# Antibody mutations at an acidic surface of an acyl carrier protein

The binder covers a largely acidic surface on an acyl carrier protein from Agathobacter, where a glutamate-rich helix runs into a loop bearing a proline and two aspartates. The binder is an antibody Fv, and residues are numbered sequentially along each chain rather than by an antibody scheme.

Target sequence: MSTREQLMEILEELRPDIDFENEQALIDDHIMESFDVVALVSSLADEFDITVRPKDLLPKNFNNVDAMVELIERLMEE

Starting design: VH: QVQLVESGGGVVQPGRSLRLSCAASGFTLSDYLMHWVRQTTGKGLEWVAIILRSGRRKYYADSVKGRLTISRDNSKNTLYLQMNSLRVEDTALYYCARQSLIRGKKGEFSFIWGQGTMVTVSS VL: DIQMTQSPSTLSASVGDRVTITCRASQSISSILAWYQQKPGKAPNLLIYKASNLQSGVPSRFSGSGSGTEFTLTISSLQPDDFATYYCQQYGPPSTFGQGTRVEIK

In silico complex, binder last:
Amino acid sequence: MSTREQLMEILEELRPDIDFENEQALIDDHIMESFDVVALVSSLADEFDITVRPKDLLPKNFNNVDAMVELIERLMEE
Amino acid sequence: QVQLVESGGGVVQPGRSLRLSCAASGFTLSDYLMHWVRQTTGKGLEWVAIILRSGRRKYYADSVKGRLTISRDNSKNTLYLQMNSLRVEDTALYYCARQSLIRGKKGEFSFIWGQGTMVTVSS
Amino acid sequence: DIQMTQSPSTLSASVGDRVTITCRASQSISSILAWYQQKPGKAPNLLIYKASNLQSGVPSRFSGSGSGTEFTLTISSLQPDDFATYYCQQYGPPSTFGQGTRVEIK
């Protein structure tokens, strides 16, 4: 499965009520809450064997699925 | 017109199996989150299971894990609940339900129900 | 599984009364909560989602509030059509419903 497909499964499990494919401001519009982000980061660490550090916790990295994929792939290369 | 029609209910003995069907019309089943919810006489609503849009992720109430299985057939636009090792406490009216997604700050949310199909488990 | 506890279980009220129903989650569910109305012989009907968002077509006398673990459904002035059973639902998977609150004519 692609990074995007794996991420979409995690997001759907976390918040099945959010239309992640079509949202561009998940953080800025408060569609995702702080607790959602904490849980997401934990799942990303486990699934992709990455470390999401405090410096990575920026709205631009989590506002949409494409940004999240970009973050994940970058962290996997480190 | 969006419609959900459950079928396959009936009277069965404990330990037996039954498969419920939910025929969907007016929408594509795999575009939505699909649930089974049951209701006992004089009790309340009890959530049973969900299948997510990919079809790969499924979740169950603790009371039914290992015995009930949600699935779907996209070519028939039909949701299923396979019920094995039935118990008296599984006796209920079983609904299928469609859950929409929330989009944006003002995103719509809907939860559309069928009419239900009755399952009675008794000796 | 997250437990949802509704109170009261039964409530007697008159037309025009302000009715308040509460729902408590055993752990924080943020605002992932819905309220339903159900009348005998019919499927439940969605009133409120995301704790406070009124569903399209639902009368404005219905309102919801709360986040985290404590949630409230309020009917500002009870109408004859509002005598029914009400349920809260935490709709994150795995989902759970409260046990229901039956609102009866006094």

Residues marked heavy or light belong to the binder, and all others to the target. Initially, heavy CDR-H2 faces E9, E12 and E13 on the helix, while CDR-H3 and the light chain meet the loop from R15 to D19. Each mutant is compared with the parent sequence, meaning the best design so far. All structures and outcomes described here are predictions, not experimental measurements.

## 1. Heavy F109->P

Heavy F109, in CDR-H3, only grazes D17. Replacing it with proline brings a predicted loss. The mutant cannot be placed on the target with confidence. So light a contact hardly explains this, and the aromatic ring or an unconstrained backbone may instead be needed to shape CDR-H3.

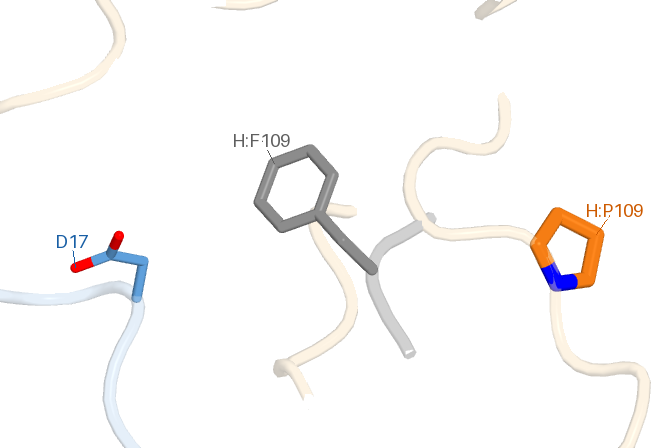
Heavy F109->P is laid onto the parent's pose near D17, with the old side chain gray, the new one orange and the target blue. Throughout, dashed lines are the polar contacts of just the one model drawn; some don't hold up in repeat predictions, and the text doesn't count them.

## 2. Heavy L52->M and light I32->L

Heavy L52, in CDR-H2, rests against E12, and light I32, in CDR-L1, against R15. The pair yields a predicted gain and becomes the parent sequence.

The pose shifts, with heavy M52 lying along E9 and E13 while light L32 stays on R15. Heavy S54 gains a hydrogen bond to E9, heavy R57 a salt bridge to E47, and heavy L101 contact with E12. Heavy L33 leaves P16, heavy R53 loses its backbone bond to E12, and heavy R56 its salt bridge to E9. Flexible methionine may fit well along the glutamates' aliphatic stems, although neither mutation is tested alone.

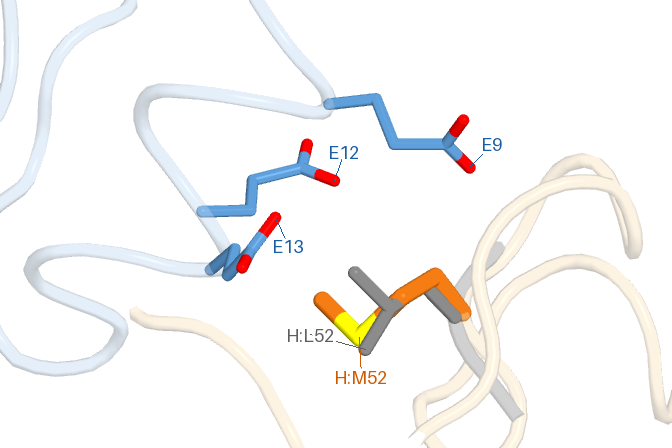
Heavy L52->M is shown with E9, E12 and E13, the old binder laid onto the new pose.

## 3. Heavy Y59->K and light P93->L

Both positions meet E13: heavy Y59, in CDR-H2, packs against it and forms a hydrogen bond, while light P93, in CDR-L3, now touches it too. A large predicted gain follows, and both mutations are kept.

Heavy K59 forms a salt bridge with E13, light L93 maintains the packing, and heavy R57 adds contact with I10. A positive charge plausibly suits this acidic helix better than a neutral hydroxyl, though the leucine may share the credit.

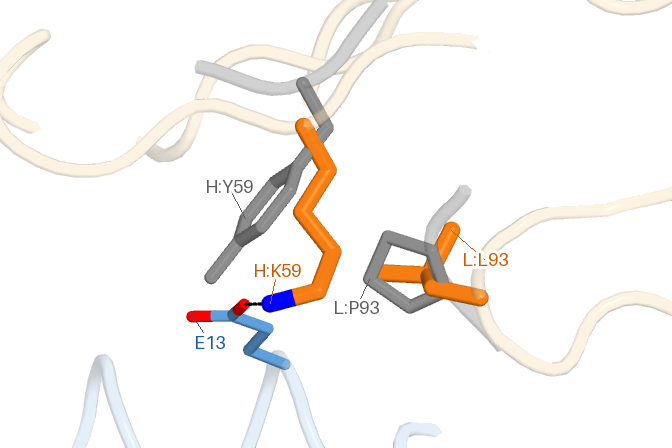
Heavy Y59->K and light P93->L are shown with E13.

## 4. Heavy R57->Y and light K50->P

Heavy R57 lies against E9 and I10 and forms salt bridges with both E13 and E47. Light K50, in CDR-L2, touches D17. The result is a large predicted loss, with no reliable pose. Tyrosine cannot replace those salt bridges, and proline removes a second positive charge while restricting the backbone. Either could be responsible.

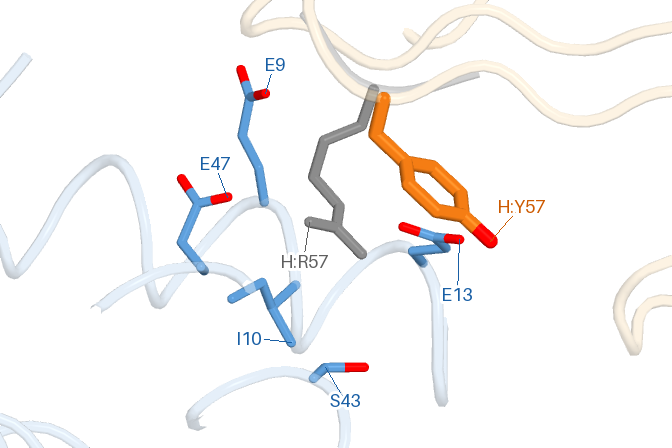
Heavy R57->Y is laid onto the parent's pose beside E9, I10, E13, S43 and E47.

## 5. Heavy L101->T and heavy G104->R

In CDR-H3, heavy L101 contacts E12 and P16, and the backbone of heavy G104 hydrogen-bonds to D19. This mutant registers a predicted loss. Threonine retains both contacts, but arginine finds no stable partner and the D19 bond disappears. Glycine may permit a backbone shape that larger residues resist, and added positive charge evidently does not guarantee an improvement.

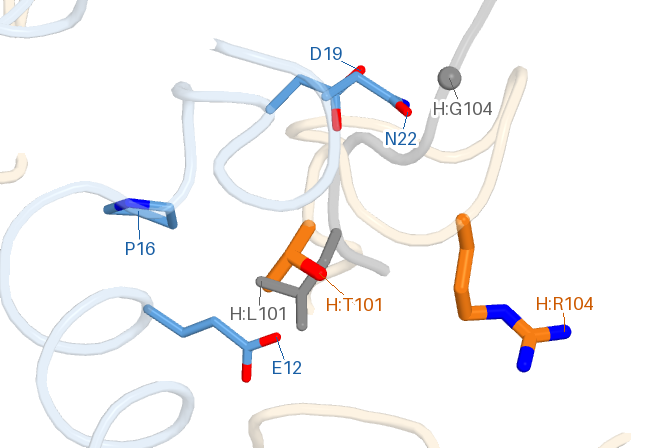
Heavy L101->T and G104->R appear with E12, P16, D19 and N22.

## 6. Heavy S54->Q and light L93->M

Heavy S54 touches M1 and hydrogen-bonds to E9 through both backbone and side chain, while light L93 rests on E13. Changing them produces a predicted loss.

Heavy Q54 packs against M1 and E9 and keeps the backbone bond, but the side-chain bond is gone. Light M93 still meets E13, and heavy M52 picks up contact with E9. The short serine hydroxyl probably reaches the carboxylate better than a long amide does, though the light-chain mutation may also matter.

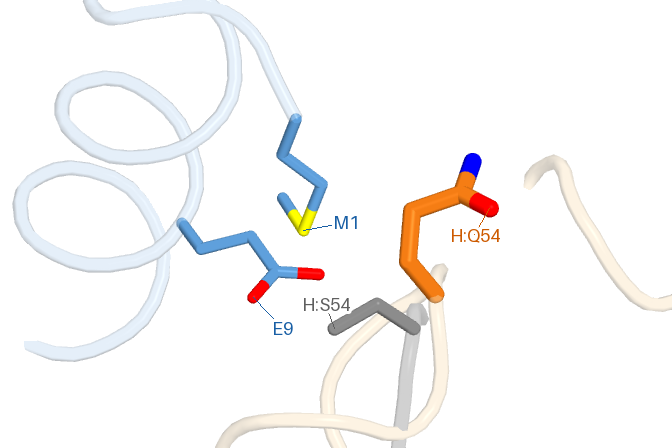
Heavy S54->Q is shown beside M1 and E9.

## 7. Heavy R103->K and heavy G104->L

In the current pose, heavy R103 forms a salt bridge with E12, and its neighbor G104 bonds to D19. Here the outcome is a predicted loss.

Lysine preserves the salt bridge, whereas leucine makes no lasting contact. Heavy I102 gains a backbone bond to P16 and packing on I18, and light Y91 loses P16. With the charge conserved, the missing glycine bond and an adjusted loop are plausible causes.

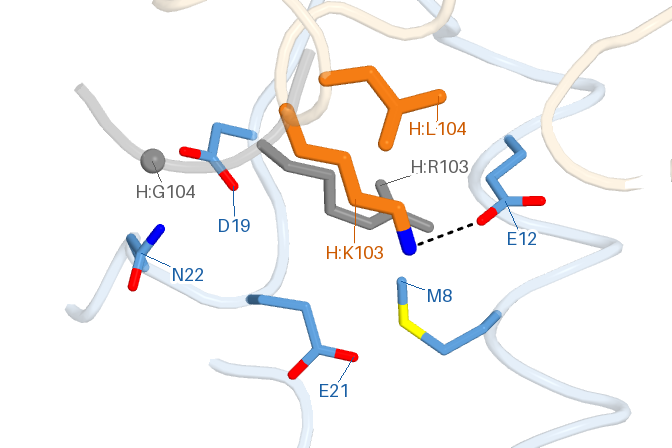
Heavy R103->K and G104->L appear with M8, E12, D19, E21 and N22.

## 8. Heavy L101->P

This single mutation replaces the leucine lying against E12 and P16. It causes a large predicted loss. Proline holds neither contact, and light Y91 also separates from P16. Its ring probably both shortens the reach of this position and distorts CDR-H3.

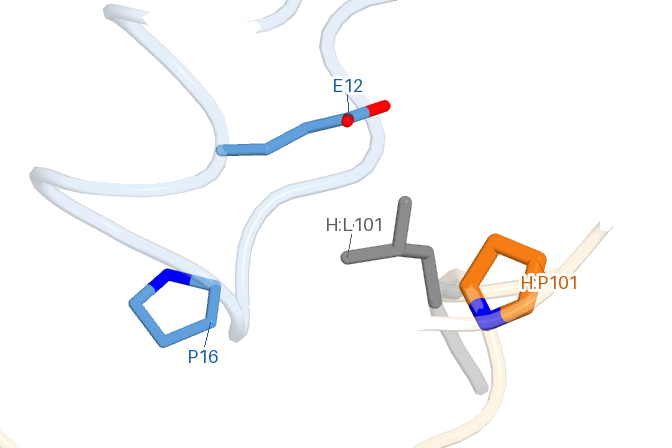
Heavy L101->P is shown with E12 and P16.

## 9. Heavy R103->Y and heavy G104->Q

The mutations affect heavy R103, paired with E12, and heavy G104, bonded to D19. Relative to the parent sequence, they give a predicted loss.

Tyrosine exchanges the salt bridge for a hydrogen bond and touches D19 and E21, while glutamine makes no persistent contact. Heavy I102 again gains P16 and I18. Charged, nonpolar and polar replacements of glycine have now all lost the D19 bond, which suggests a backbone requirement, although each came with another mutation.

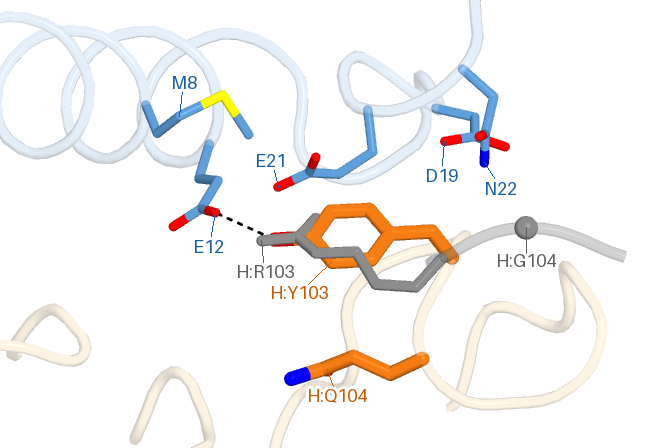
Heavy R103->Y and G104->Q appear with M8, E12, D19, E21 and N22.

## 10. Heavy S54->N and heavy L101->P

Heavy S54 contacts M1 and bonds to E9, and heavy L101 sits against E12 and P16. Together the mutations incur a large predicted loss, leaving the pose uncertain. The proline is damaging by itself in mutant 8, so little can be concluded about asparagine.

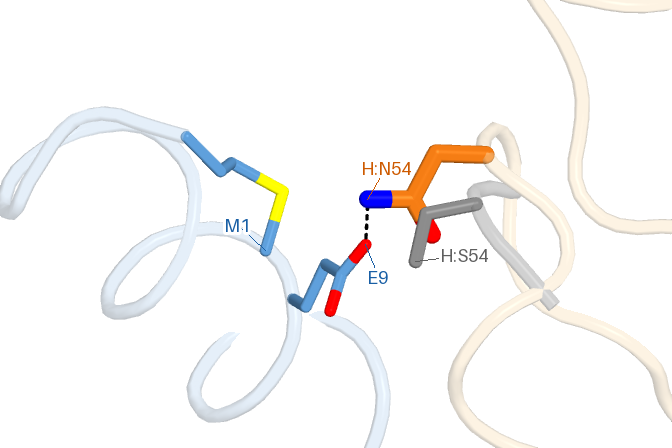
Heavy S54->N is shown near M1 and E9.

## 11. Heavy M34->S and heavy K59->Y

Heavy M34, in CDR-H1, has no regular target contact, while heavy K59 forms a salt bridge with E13. A predicted loss results.

Heavy S34 likewise makes no contact, and the restored tyrosine merely packs against E13. The pose moves: heavy R53 switches its salt bridge from E12 to D19, heavy R57 gains one with E12, and heavy L101 reaches D17. Heavy M52 loses E13 and heavy S54 loses M1. This supports a role for the lysine, but removing methionine could also disturb the antibody's internal packing.

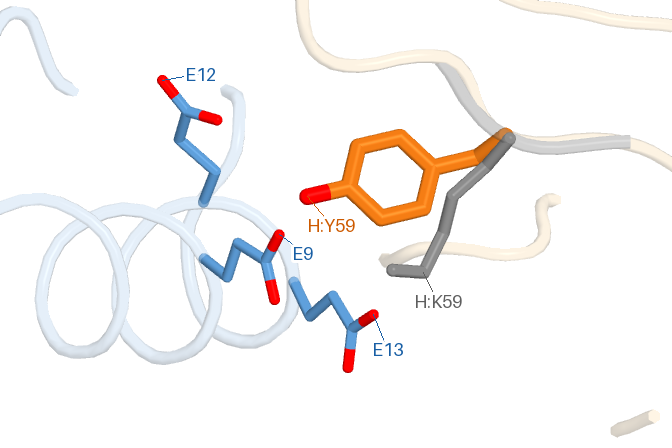
Heavy K59->Y is shown with E9, E12 and E13, the old binder laid onto the new pose.

## 12. Light L32->F and light L93->G

Light L32 brushes D17, and light L93 lies against E13. The mutant suffers a large predicted loss and has no dependable placement. Phenylalanine may crowd the target loop, while glycine removes packing and may loosen CDR-L3; the two effects cannot be separated.

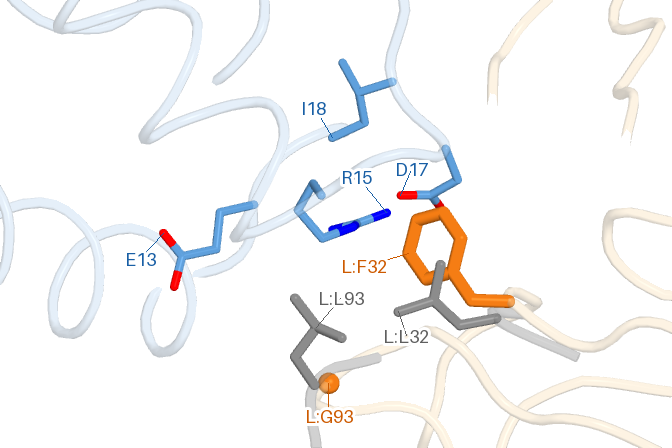
Light L32->F and L93->G are laid onto the parent's pose with E13, R15, D17 and I18.

## 13. Light S30->F

Light S30, in CDR-L1, has no consistent contact with the target. Phenylalanine here delivers a predicted gain and enters the parent sequence. The new ring packs against F35, apparently extending the interface to a hydrophobic side chain that serine is too small and polar to engage.

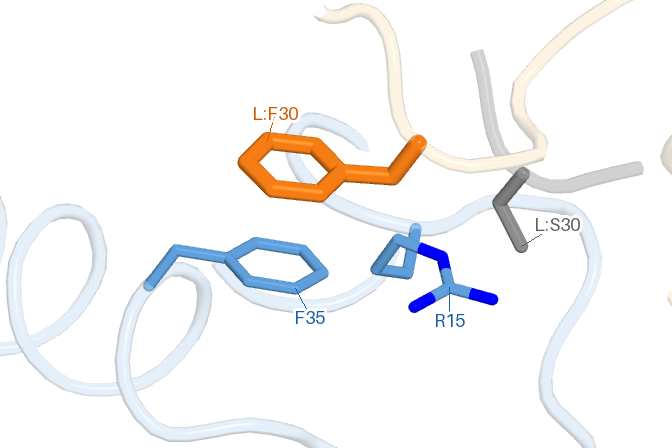
Light S30->F is shown with R15 and F35.

## 14. Heavy R57->H and heavy L101->I

Heavy R57 bridges E13 and E47 and touches E9 and I10, while heavy L101 contacts E12 and P16. The predicted loss is large, and no trustworthy pose emerges. Histidine is shorter than arginine and mostly neutral, so it probably cannot hold both glutamates. This agrees with mutant 4, although isoleucine's branching near the backbone may contribute.

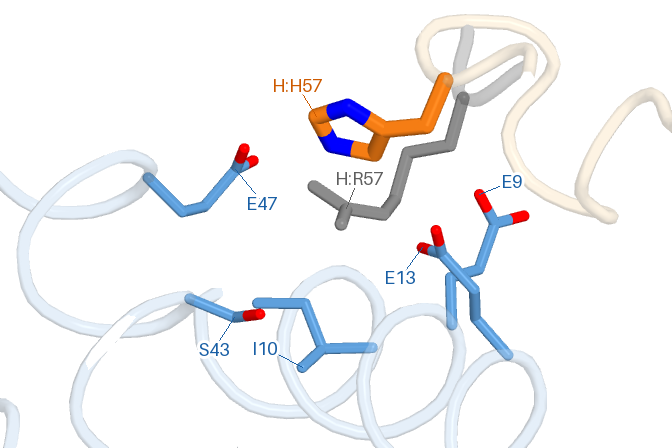
Heavy R57->H is laid onto the parent's pose beside E9, I10, E13, S43 and E47.

## 15. Heavy L33->P

Heavy L33, in CDR-H1, only skims E12 and P16. Proline gives a predicted gain and is retained.

Heavy P33 just reaches E12. Heavy L101 moves from E12 and P16 to D19, and heavy I102 loses its packing on D17. These contacts do not explain the improvement; proline may stiffen CDR-H1 or leave room for CDR-H3 to settle.

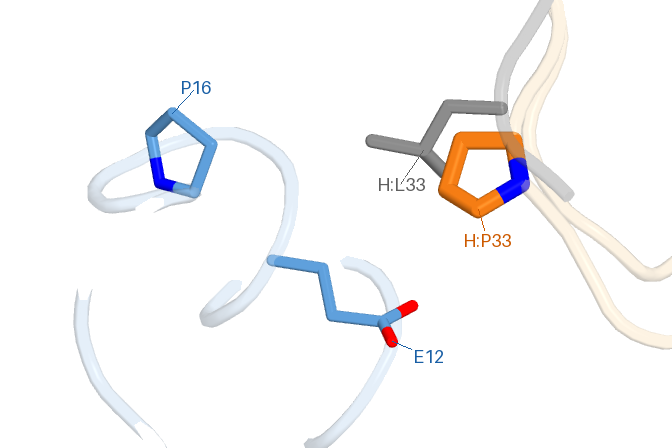
Heavy L33->P is shown with E12 and P16.

## The resulting design and the preferences of the target

Mutant 15 is the best design overall, with a confidently modelled interface and a large predicted gain over the start. It carries heavy L33->P, L52->M and Y59->K, and light S30->F, I32->L and P93->L.

Final design: VH: QVQLVESGGGVVQPGRSLRLSCAASGFTLSDYPMHWVRQTTGKGLEWVAIIMRSGRRKKYADSVKGRLTISRDNSKNTLYLQMNSLRVEDTALYYCARQSLIRGKKGEFSFIWGQGTMVTVSS VL: DIQMTQSPSTLSASVGDRVTITCRASQSIFSLLAWYQQKPGKAPNLLIYKASNLQSGVPSRFSGSGSGTEFTLTISSLQPDDFATYYCQQYGLPSTFGQGTRVEIK

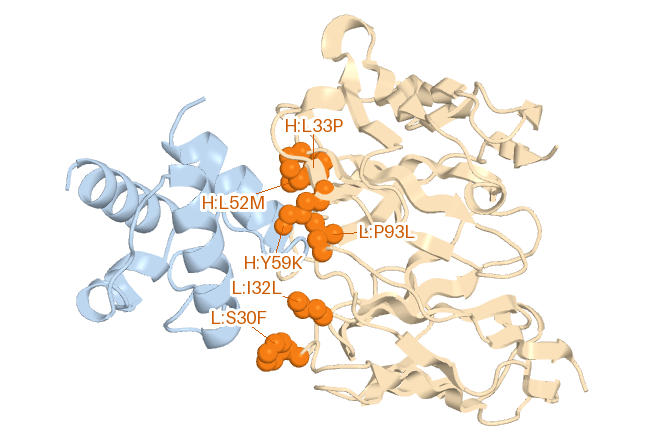
The final complex shows the target in pale blue, the binder in pale orange and the side chains that differ from the start as orange spheres.

On the acidic helix, the predictions favor long, positive side chains from CDR-H2: heavy R53 pairs with E12, heavy R57 with E13 and E47, and heavy K59 with E13. Alongside them, a small hydroxyl at heavy 54 bonds to E9, and nonpolar heavy M52 and light L93 lie against the glutamates.

The target loop is met mainly by aliphatic and aromatic side chains: heavy L101 on I18 and D19, heavy F109 and light Y91 on P16 and D17, and light L32 on R15. At the edge, an aromatic residue at light 30 is favored for reaching F35.

Proline is favored at heavy 33 but disfavored at heavy 101 and 109 in CDR-H3. With less certainty, because the mutations came in pairs, the predictions also argue against removing the charge at heavy 57 or 59, enlarging heavy S54 or G104, and combining a bulkier light 32 with glycine at light 93.